The target is a Fis family transcriptional regulator from Burkholderia sp. 8Y, or possibly one domain of it. Its binding site is mostly helical, with a nonpolar stretch bordered by charged and polar side chains. The designs were variants of a 94-residue minibinder. All structures and binding effects described here were predicted by computer, not measured in a laboratory.

Target sequence: MLLPLPIETASKMSLAIHIALAACRREGSGTAYQFNELLRVLYMTLFLQENGFGALPLELYARAEKNLNGCLSRGKQGDHWFIDAETAAVLEQVLRLHDEQLRRITNRDLTAARERLEGFIKSARVSPLPDEVRLAVLEVQANSRPS

Starting binder: SEEEEMERIMEEAAKLDLEGLLEVLSMLKDSKLLTEEILEKLLELMKKKVIEKGVTKDDKELAKEVLEEVIEEMGEEMAEMAQKMAEFIIGYKN

This is the structural model for those sequences.
Amino acid sequence: MLLPLPIETASKMSLAIHIALAACRREGSGTAYQFNELLRVLYMTLFLQENGFGALPLELYARAEKNLNGCLSRGKQGDHWFIDAETAAVLEQVLRLHDEQLRRITNRDLTAARERLEGFIKSARVSPLPDEVRLAVLEVQANSRPS
Amino acid sequence: SEEEEMERIMEEAAKLDLEGLLEVLSMLKDSKLLTEEILEKLLELMKKKVIEKGVTKDDKELAKEVLEEVIEEMGEEMAEMAQKMAEFIIGYKN
């Protein structure tokens, strides 16, 4: 039988990402490293969900990705790794599922998702999400935002 | 909410051994999230783990490093709290 993650391993992983969210939603506290960890966890959560762990709508992942990429662009320009309240709220939903995933998955599940992430990072793809979902989110956000 | 977020952080921290708690303390300090209240709670968790499971030589070295950073970088009250804990851990006899 495949062993679940040790409790301390799962807790350390959860803590690092929750601390990253807490830091990035406060002015002057977040770092590029912590911001990158939020983006990585977004994709890890998605990959684990696609492997049977969770059922968040793909639109939620696409919204989080869009918002984080916007924050990333600002961070690179001004070294301000700050996320707004809307983005933080979406990420809280993702992290809630991620915590559930960490309590349920095995090391094999985690490794498979990490390999998918590494493959994505090395690819020329800009997103692991389906184009139709991404386009739908961009269209809704354009119509809803005052700017 | 930020309050619920910190409560979750502390709930998860309670599951860690001494090494993990010291790592969390360092992360919170470096992220500018460490307050007197949070430090007090983390130090109480550390004290509980030391009493329950003892300390290794590696734990004492890590505690010295992390708590000295708190002493050097934070205000007087947090420095006093960290100093007391460092003395407790370093001098603890299993």
């Amino acid at each position: 039988m495949l062993l679940p993650l040790p409790i301390e391993t799962a807790s350390k992983m959860s803590l690092a990402i929750h601390i990253a969210l807490a830091a990035c939603r406060r002015e002057g506290s977040g770092t590029a490293y912590q911001f990158n960890e939020l983006l990585r966890v977004l994709y890890m959560t998605l990959f684990l969900q696609e492997n049977g762990f969770g059922a968040l709508p793909l639109e939620l992942y696409a919204r989080a990705e869009k918002n984080l990429n916007g924050c990333l662009s600002r961070g690179k320009q001004g070294d301000h790794w700050f996320i707004d309240a809307e983005t933080a709220a979406v990420l809280e939903q993702v992290l809630r599922l991620h915590d559930e995933q960490l309590r349920r998955i095995t090391n094999r599940d985690l490794t498979a998702a990490r390999e998918r992430l590494e493959g994505f990072i090395k690819s020329a793809r800009v997103s692991p999400l389906p184009d139709e979902v991404r386009l739908a989110v961009l269209e809704v956000q354009a119509n809803s935002r005052p700017s | 909410s930020e309050e619920e977020e910190m409560e979750r952080i502390m709930e998860e921290a309670a599951k860690l051994d001494l090494e993990g708690l010291l790592e969390v303390l360092s992360m919170l300090k470096d992220s500018k999230l460490l307050t007197e209240e949070i430090l007090e709670k983390l130090l109480e968790l550390m004290k509980k783990k030391v009493i329950e499971k003892g300390v290794t030589k590696d734990d004492k070295e890590l505690a010295k490093e992390v708590l000295e950073e708190v002493i050097e970088e934070m205000g007087e009250e947090m420095a006093e709290m960290a100093q007391k804990m460092a003395e407790f851990i370093i001098g603890y006899k299993n």

At the start, the binder's first two helices and adjoining loops lay across the target's Leu15, Ala16, His18, Ile19, Ala22 and Ala23. Around this patch, the target's Lys12, Arg25 and Asp99 formed salt bridges with the binder.

## Candidate 1: Glu2Asp and Glu5Gln

This pair of mutations in the first helix was predicted to be beneficial. Binder Glu2 had only grazed the target's Arg25, whereas the shorter Asp2 formed a salt bridge with it. Binder Gln5 still rested against target Ala22, but gave up the glutamate's backbone hydrogen bond there and its bridge to Arg25. The ion pair had in effect moved to position 2. Both mutations were carried forward.

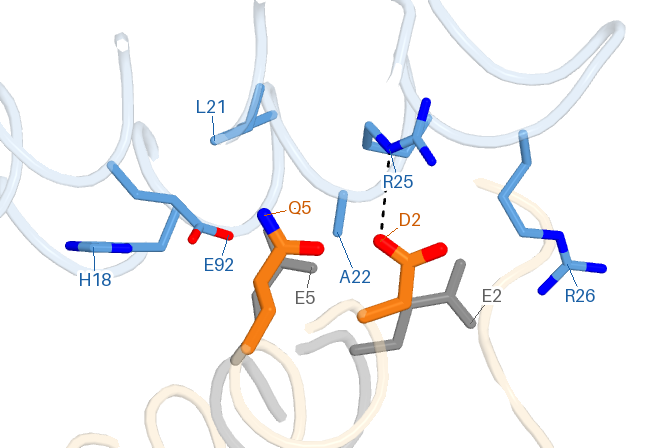
Glu5Gln and Glu2Asp near target Ala22, Arg25 and Glu92, with old side chains gray, new ones orange and target residues blue. Each close-up shows one of several predicted models, with close polar atoms joined by dashes; the text goes by what most predictions agree on, which may be fewer bonds.

## Candidate 2: Glu12Gly and Leu16Tyr

With Glu12Gly and Leu16Tyr, the modelled interface deteriorated sharply. In the loop after the first helix, binder Tyr16 kept the leucine's contact with target Leu15 and added hydrogen bonds to Ser11 and Lys12. Binder Gly12, however, lost the glutamate's contact with Leu15. Glycine leaves a gap and tends to destabilize helices, which may have outweighed the new bonds, although the tyrosine could also have been at fault.

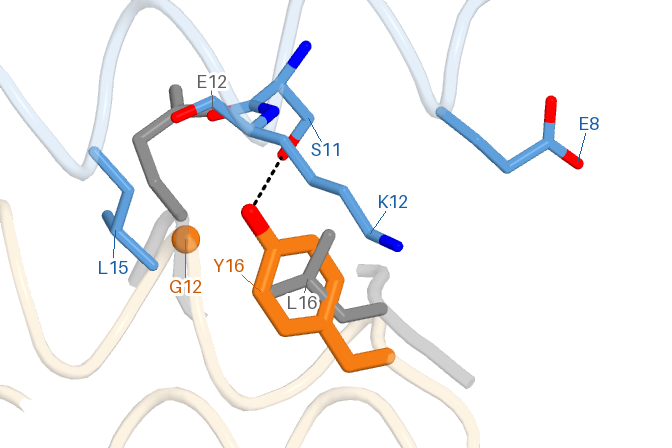
Leu16Tyr and Glu12Gly beside target Ser11, Lys12 and Leu15.

## Candidate 3: Gln5Glu and Ser31Ala

Combining Gln5Glu with Ser31Ala was predicted to be deleterious. Binder Glu5 formed salt bridges with target Arg25 and Arg26, but also approached the negatively charged Glu92. In the second helix, binder Ser31 had hydrogen-bonded to target Gln34 and, through the backbone, to Ser29. Alanine has no hydroxyl, and it kept neither bond. Either change could have contributed to the loss.

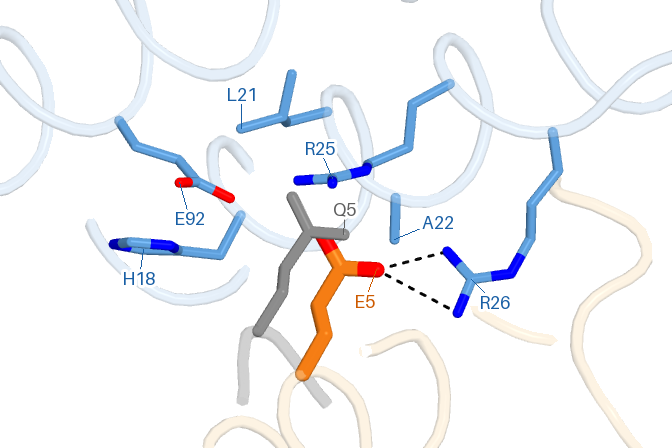
Gln5Glu among target Ala22, Arg25, Arg26 and Glu92.

## Candidate 4: Ser1Asn and Ala13Ile

Ser1Asn together with Ala13Ile made the modelled interface much worse. At the binder's N-terminus, Asn1 lost the serine's faint contact with target Glu92. In the first helix, Ile13 pressed against target Leu15, which the alanine had only brushed. These small contact changes did not explain so large a decline.

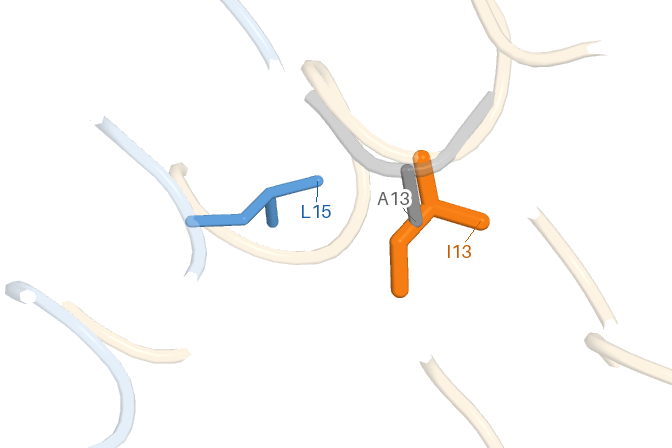
Ala13Ile next to target Leu15.

## Candidate 5: Gln5Glu

On its own, Gln5Glu was predicted to be deleterious. Binder residue 5 stayed against target Ala22 and regained a salt bridge to Arg25, but its charge lay near Glu92. With binder Asp2 available to pair with Arg25, a second carboxylate may have added too little to offset that repulsion in this design.

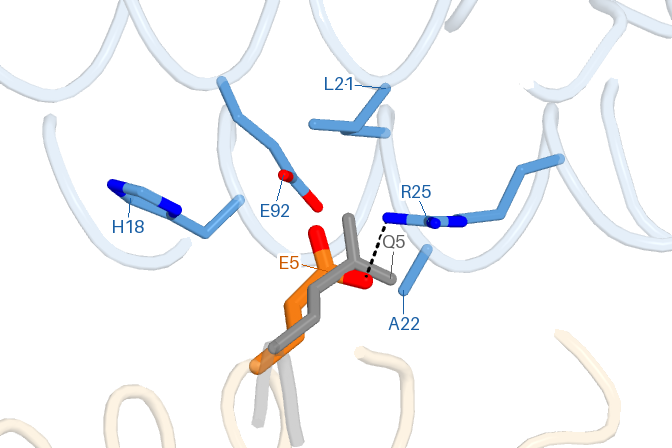
Gln5Glu with target Ala22, Arg25 and Glu92.

## Candidate 6: Ser1Arg, Gln5Met, Leu16Tyr and Gly20Glu

The prediction for these four mutations was strongly deleterious. Before the change, binder Gln5 and Leu16 had met target Ala22 and Leu15, while Ser1 and Gly20 lay at the fringe, near Glu92 and Lys12. The variant could not be placed reliably on the target, so its contacts were unknown. Leu16Tyr had now appeared in two poor candidates, though never alone.

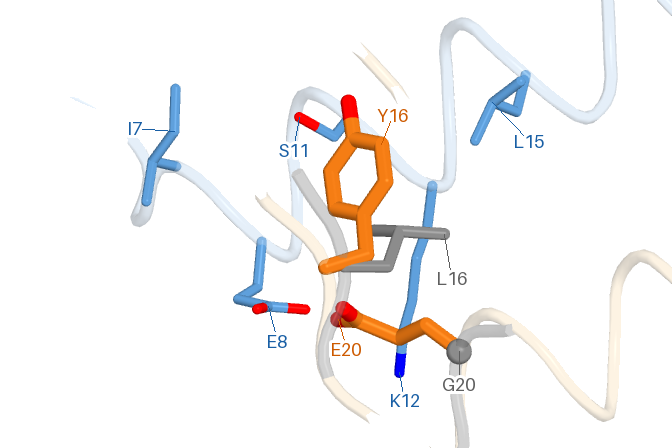
Leu16Tyr and Gly20Glu near target Glu8, Lys12 and Leu15, with the variant laid onto the earlier design's pose.

## Candidate 7: Glu12Leu

The modelled interface improved with Glu12Leu. Binder Glu12 had leaned on target Leu15, whereas Leu12 also reached Ser14 and His18. Leucine favors helices and can be buried without the cost of stripping water from a charge, which probably suited this largely nonpolar surface. Binder Gln5 also shifted from target Ala22 to hydrogen-bond with Glu92. Leu12 joined the best design so far.

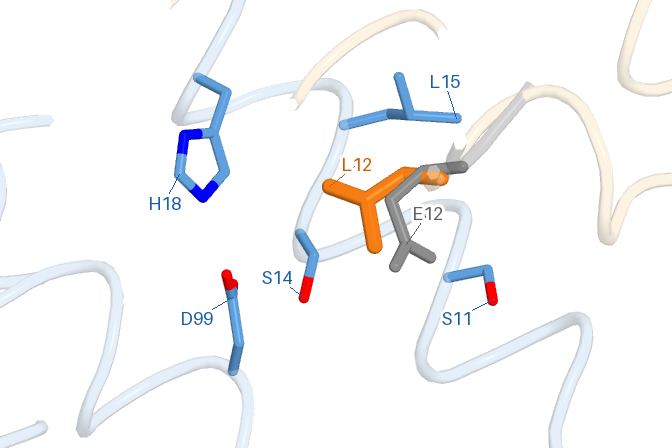
Glu12Leu beside target Ser14, Leu15 and His18.

## Candidate 8: Gln5Thr, Leu16Asn, Asp17Asn and Met27Leu

This combination was predicted to be highly deleterious, and the binder adopted a different pose. Binder Thr5, Asn17 and Leu27 made no lasting contacts, where their predecessors had engaged target Glu92, Glu8 and Ile19, respectively. Binder Asn16 traded the leucine's packing against Ser11 and Leu15 for a hydrogen bond to Lys12. Losing several anchors together may have dislodged the binder.

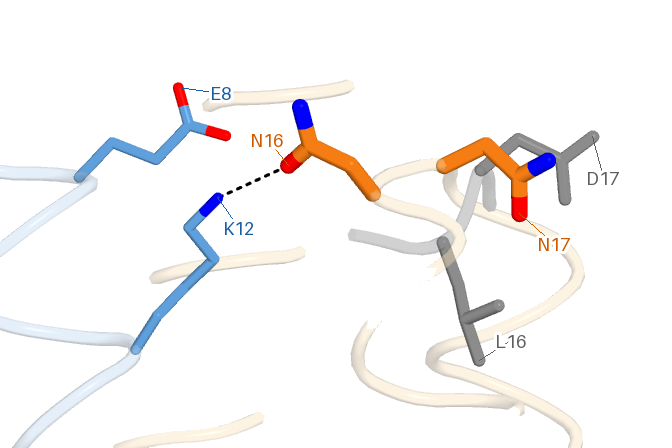
Leu16Asn and Asp17Asn near target Glu8 and Lys12, with the old binder laid onto the new pose.

## Candidate 9: Gln5Glu, Asp17Ser, Ser31Asn and Met85Glu

Together, these mutations were predicted to be beneficial, and all four were kept. In the loop, binder Asp17 had held a negative charge beside target Glu8. Ser17 removed that repulsion, retained the backbone hydrogen bond and added another bond to Glu8. Binder Asn31 still bonded to target Gln34 and now nestled against Ile19 and Ala23, though the bond to Ser29 was gone. Position 85, in the fifth helix, stayed clear of the target.

Binder Glu5 hydrogen-bonded to target His18 while remaining near Glu92. Since Gln5Glu alone had been unfavorable in candidate 5, either its surroundings now suited it or the other mutations compensated. No single change could be credited.

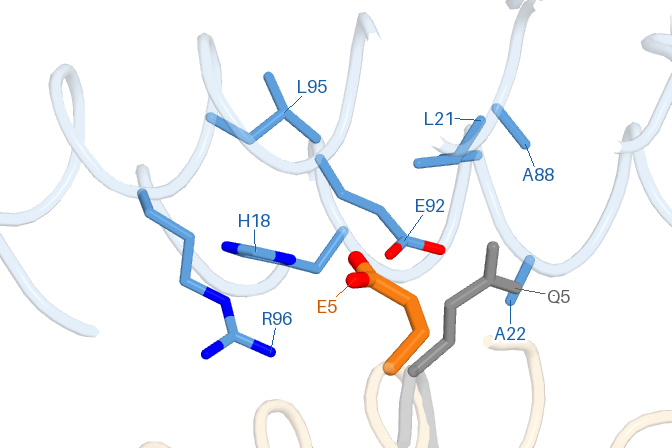
Gln5Glu near target His18, Leu21 and Glu92.

## Candidate 10: Leu12Glu

Reversing the earlier change with Leu12Glu caused the modelled interface to deteriorate. Binder Glu12 kept contact with target Leu15 but let go of Ser14 and His18. Binder Glu5 also lost its hydrogen bond to His18, and new contacts between binder Asp2 and target Arg26 did not make up the difference. Leucine had now outperformed glutamate here in two backgrounds, supporting the value of nonpolar packing.

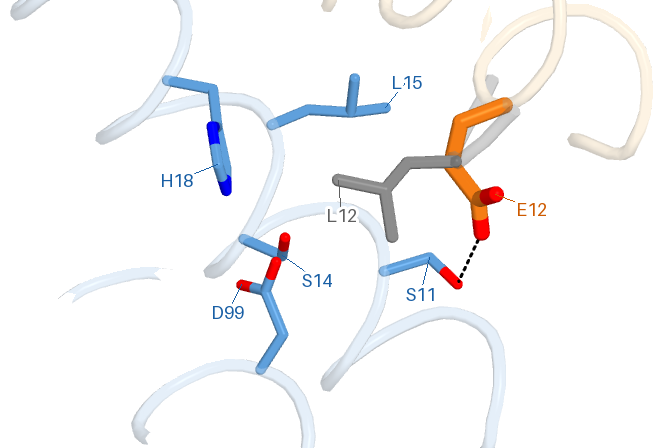
Leu12Glu beside target Ser14, Leu15 and His18.

## Candidate 11: Asp2Asn and Leu12Pro

Asp2Asn with Leu12Pro was predicted to be severely deleterious. The uncharged binder Asn2 lost the salt bridge to target Arg25. Binder Pro12 touched target Ser11 and Leu15 but no longer reached Ser14 or His18. Proline cannot donate a backbone hydrogen bond and may have distorted the first helix, though its effect could not be separated from that of the lost bridge.

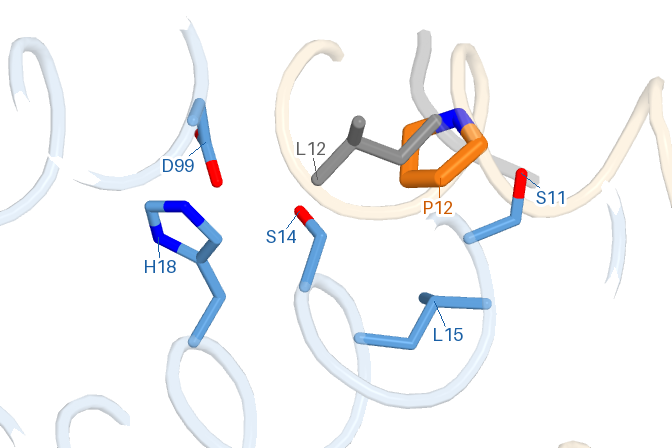
Leu12Pro near target Ser11, Leu15 and His18.

## Candidate 12: Glu5Tyr

A large deterioration of the modelled interface followed Glu5Tyr. The binder's new ring lay against target Leu21, Arg25 and Glu92, and the tyrosine hydrogen-bonded to the backbone of Ala88. In exchange, position 5 left His18, and the bonds from binder Ser1 to Glu92 and from Asp2 to Arg25 disappeared. The bulky ring probably displaced the start of the helix, costing more than it gained.

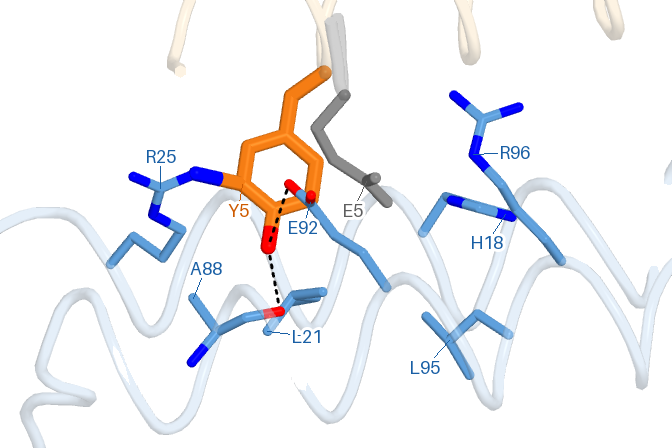
Glu5Tyr among target Leu21, Arg25, Ala88 and Glu92.

## Candidate 13: Leu12Ile, Leu16Asn, Glu23Ile and Asn31Gln

These four mutations were predicted to be markedly deleterious. Binder Ile12 preserved the leucine's contacts, but Asn16 only skimmed target Glu8 and Leu15, where Leu16 had been well seated. Binder Ile23 could not form the salt bridge to target Lys12. The longer Gln31 still bonded to target Gln34 but withdrew from Ile19 and Ala23. The decline plausibly reflected these combined losses.

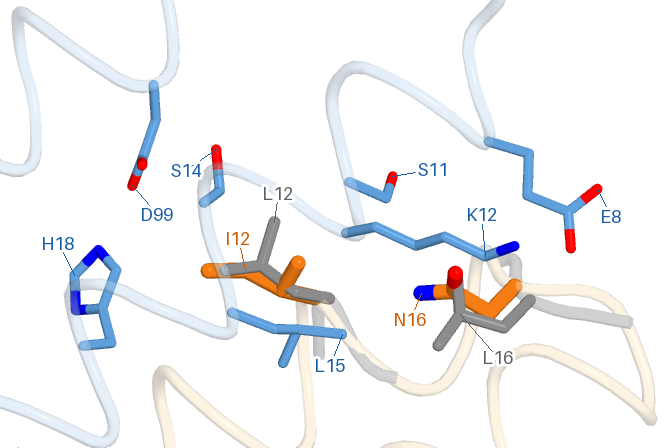
Leu12Ile and Leu16Asn near target Glu8, Ser11, Leu15 and His18.

## Candidate 14: Leu16Pro

Leu16Pro alone made the modelled interface deteriorate greatly. Binder Leu16 had fitted against target Glu8 and Leu15, whereas Pro16 kept only a glancing contact with Glu8, and the pose changed. Proline has less reach and restricts the backbone, so it may have both removed an anchor and reshaped the loop.

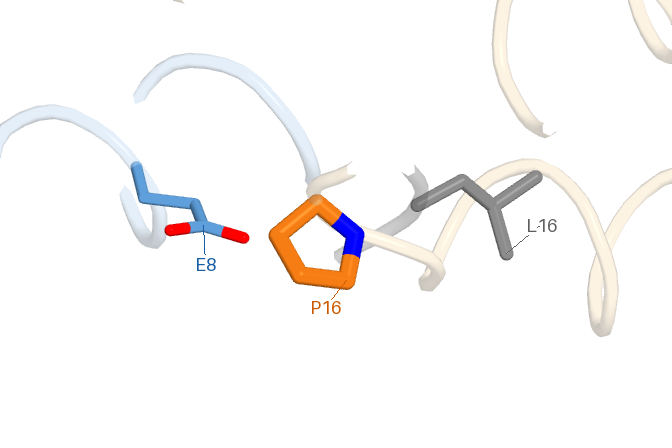
Leu16Pro near target Glu8, with the old binder laid onto the new pose.

## Candidate 15: Ala13Trp, Gly20His, Leu28Gln and Leu33Phe

This set was predicted to be strongly deleterious, and it yielded no trustworthy binding arrangement. Binder Leu28 had covered target Ile19, and Leu33 had lain against Ala22, Ala23 and Arg26. The small Ala13 and Gly20 had sat at the margins of the interface. Crowding by the new rings or a polar group beside Ile19 could have been responsible, but there were no reliable contacts to decide between them.

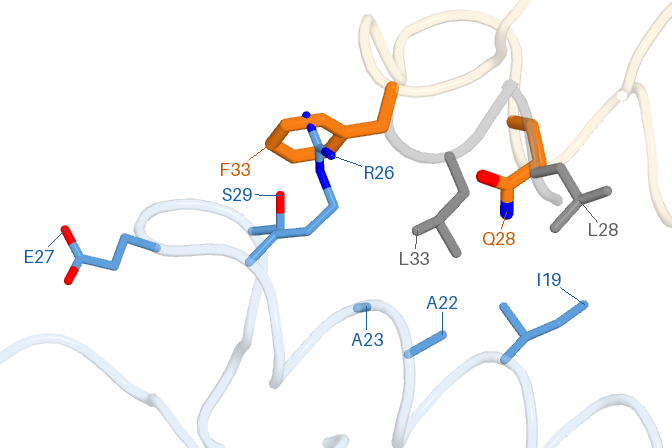
Leu33Phe and Leu28Gln near target Ile19, Ala22, Ala23 and Arg26, with the variant laid onto the earlier design's pose.

## The resulting design

Candidate 9 was the best overall, with a confidently modelled interface that was predicted to be far better than the starting one. It carried Glu2Asp, Glu12Leu, Asp17Ser, Ser31Asn and Met85Glu, while position 5 had returned to glutamate.

Final binder: SDEEEMERIMELAAKLSLEGLLEVLSMLKDNKLLTEEILEKLLELMKKKVIEKGVTKDDKELAKEVLEEVIEEMGEEMAEMAQKEAEFIIGYKN

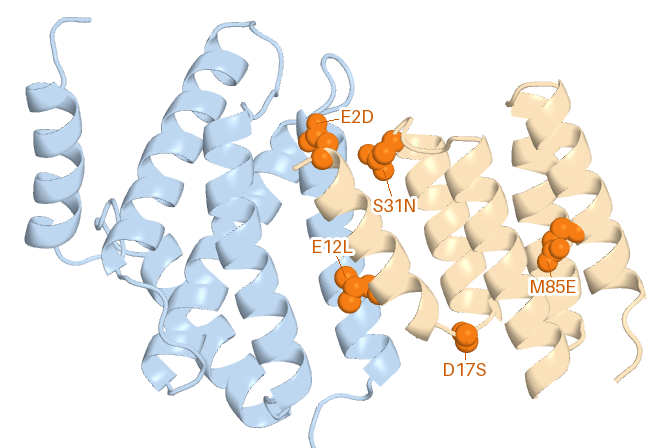
The whole final complex, with the target pale blue, the binder pale orange and side chains that differ from the start as orange spheres.

## What this target wants

The predictions favored aliphatic side chains over the target's nonpolar stretch from Leu15 to Ala23, supplied by binder Ile9, Leu12, Leu16, Met27, Leu28 and Leu33. The clearest evidence was for leucine over glutamate at position 12 and over proline at position 16.

At the rim, the favored design matched charges, pairing binder Asp2 with target Arg25, Arg8 with Asp99, and Glu23 with Lys12. It placed neutral hydrogen-bonding residues at binder positions 17 and 31, facing target Glu8 and Gln34, although these were never tested singly. Binder position 5 accommodated glutamine or glutamate, depending on context.

The predictions argued against tyrosine at binder position 5 and against replacing Leu16. With less certainty, because the mutations came in groups, they also disfavored glycine or proline at position 12, larger residues at positions 13 and 20, and removal of the rim's salt bridges. New contacts did not reliably help when established ones were lost in exchange.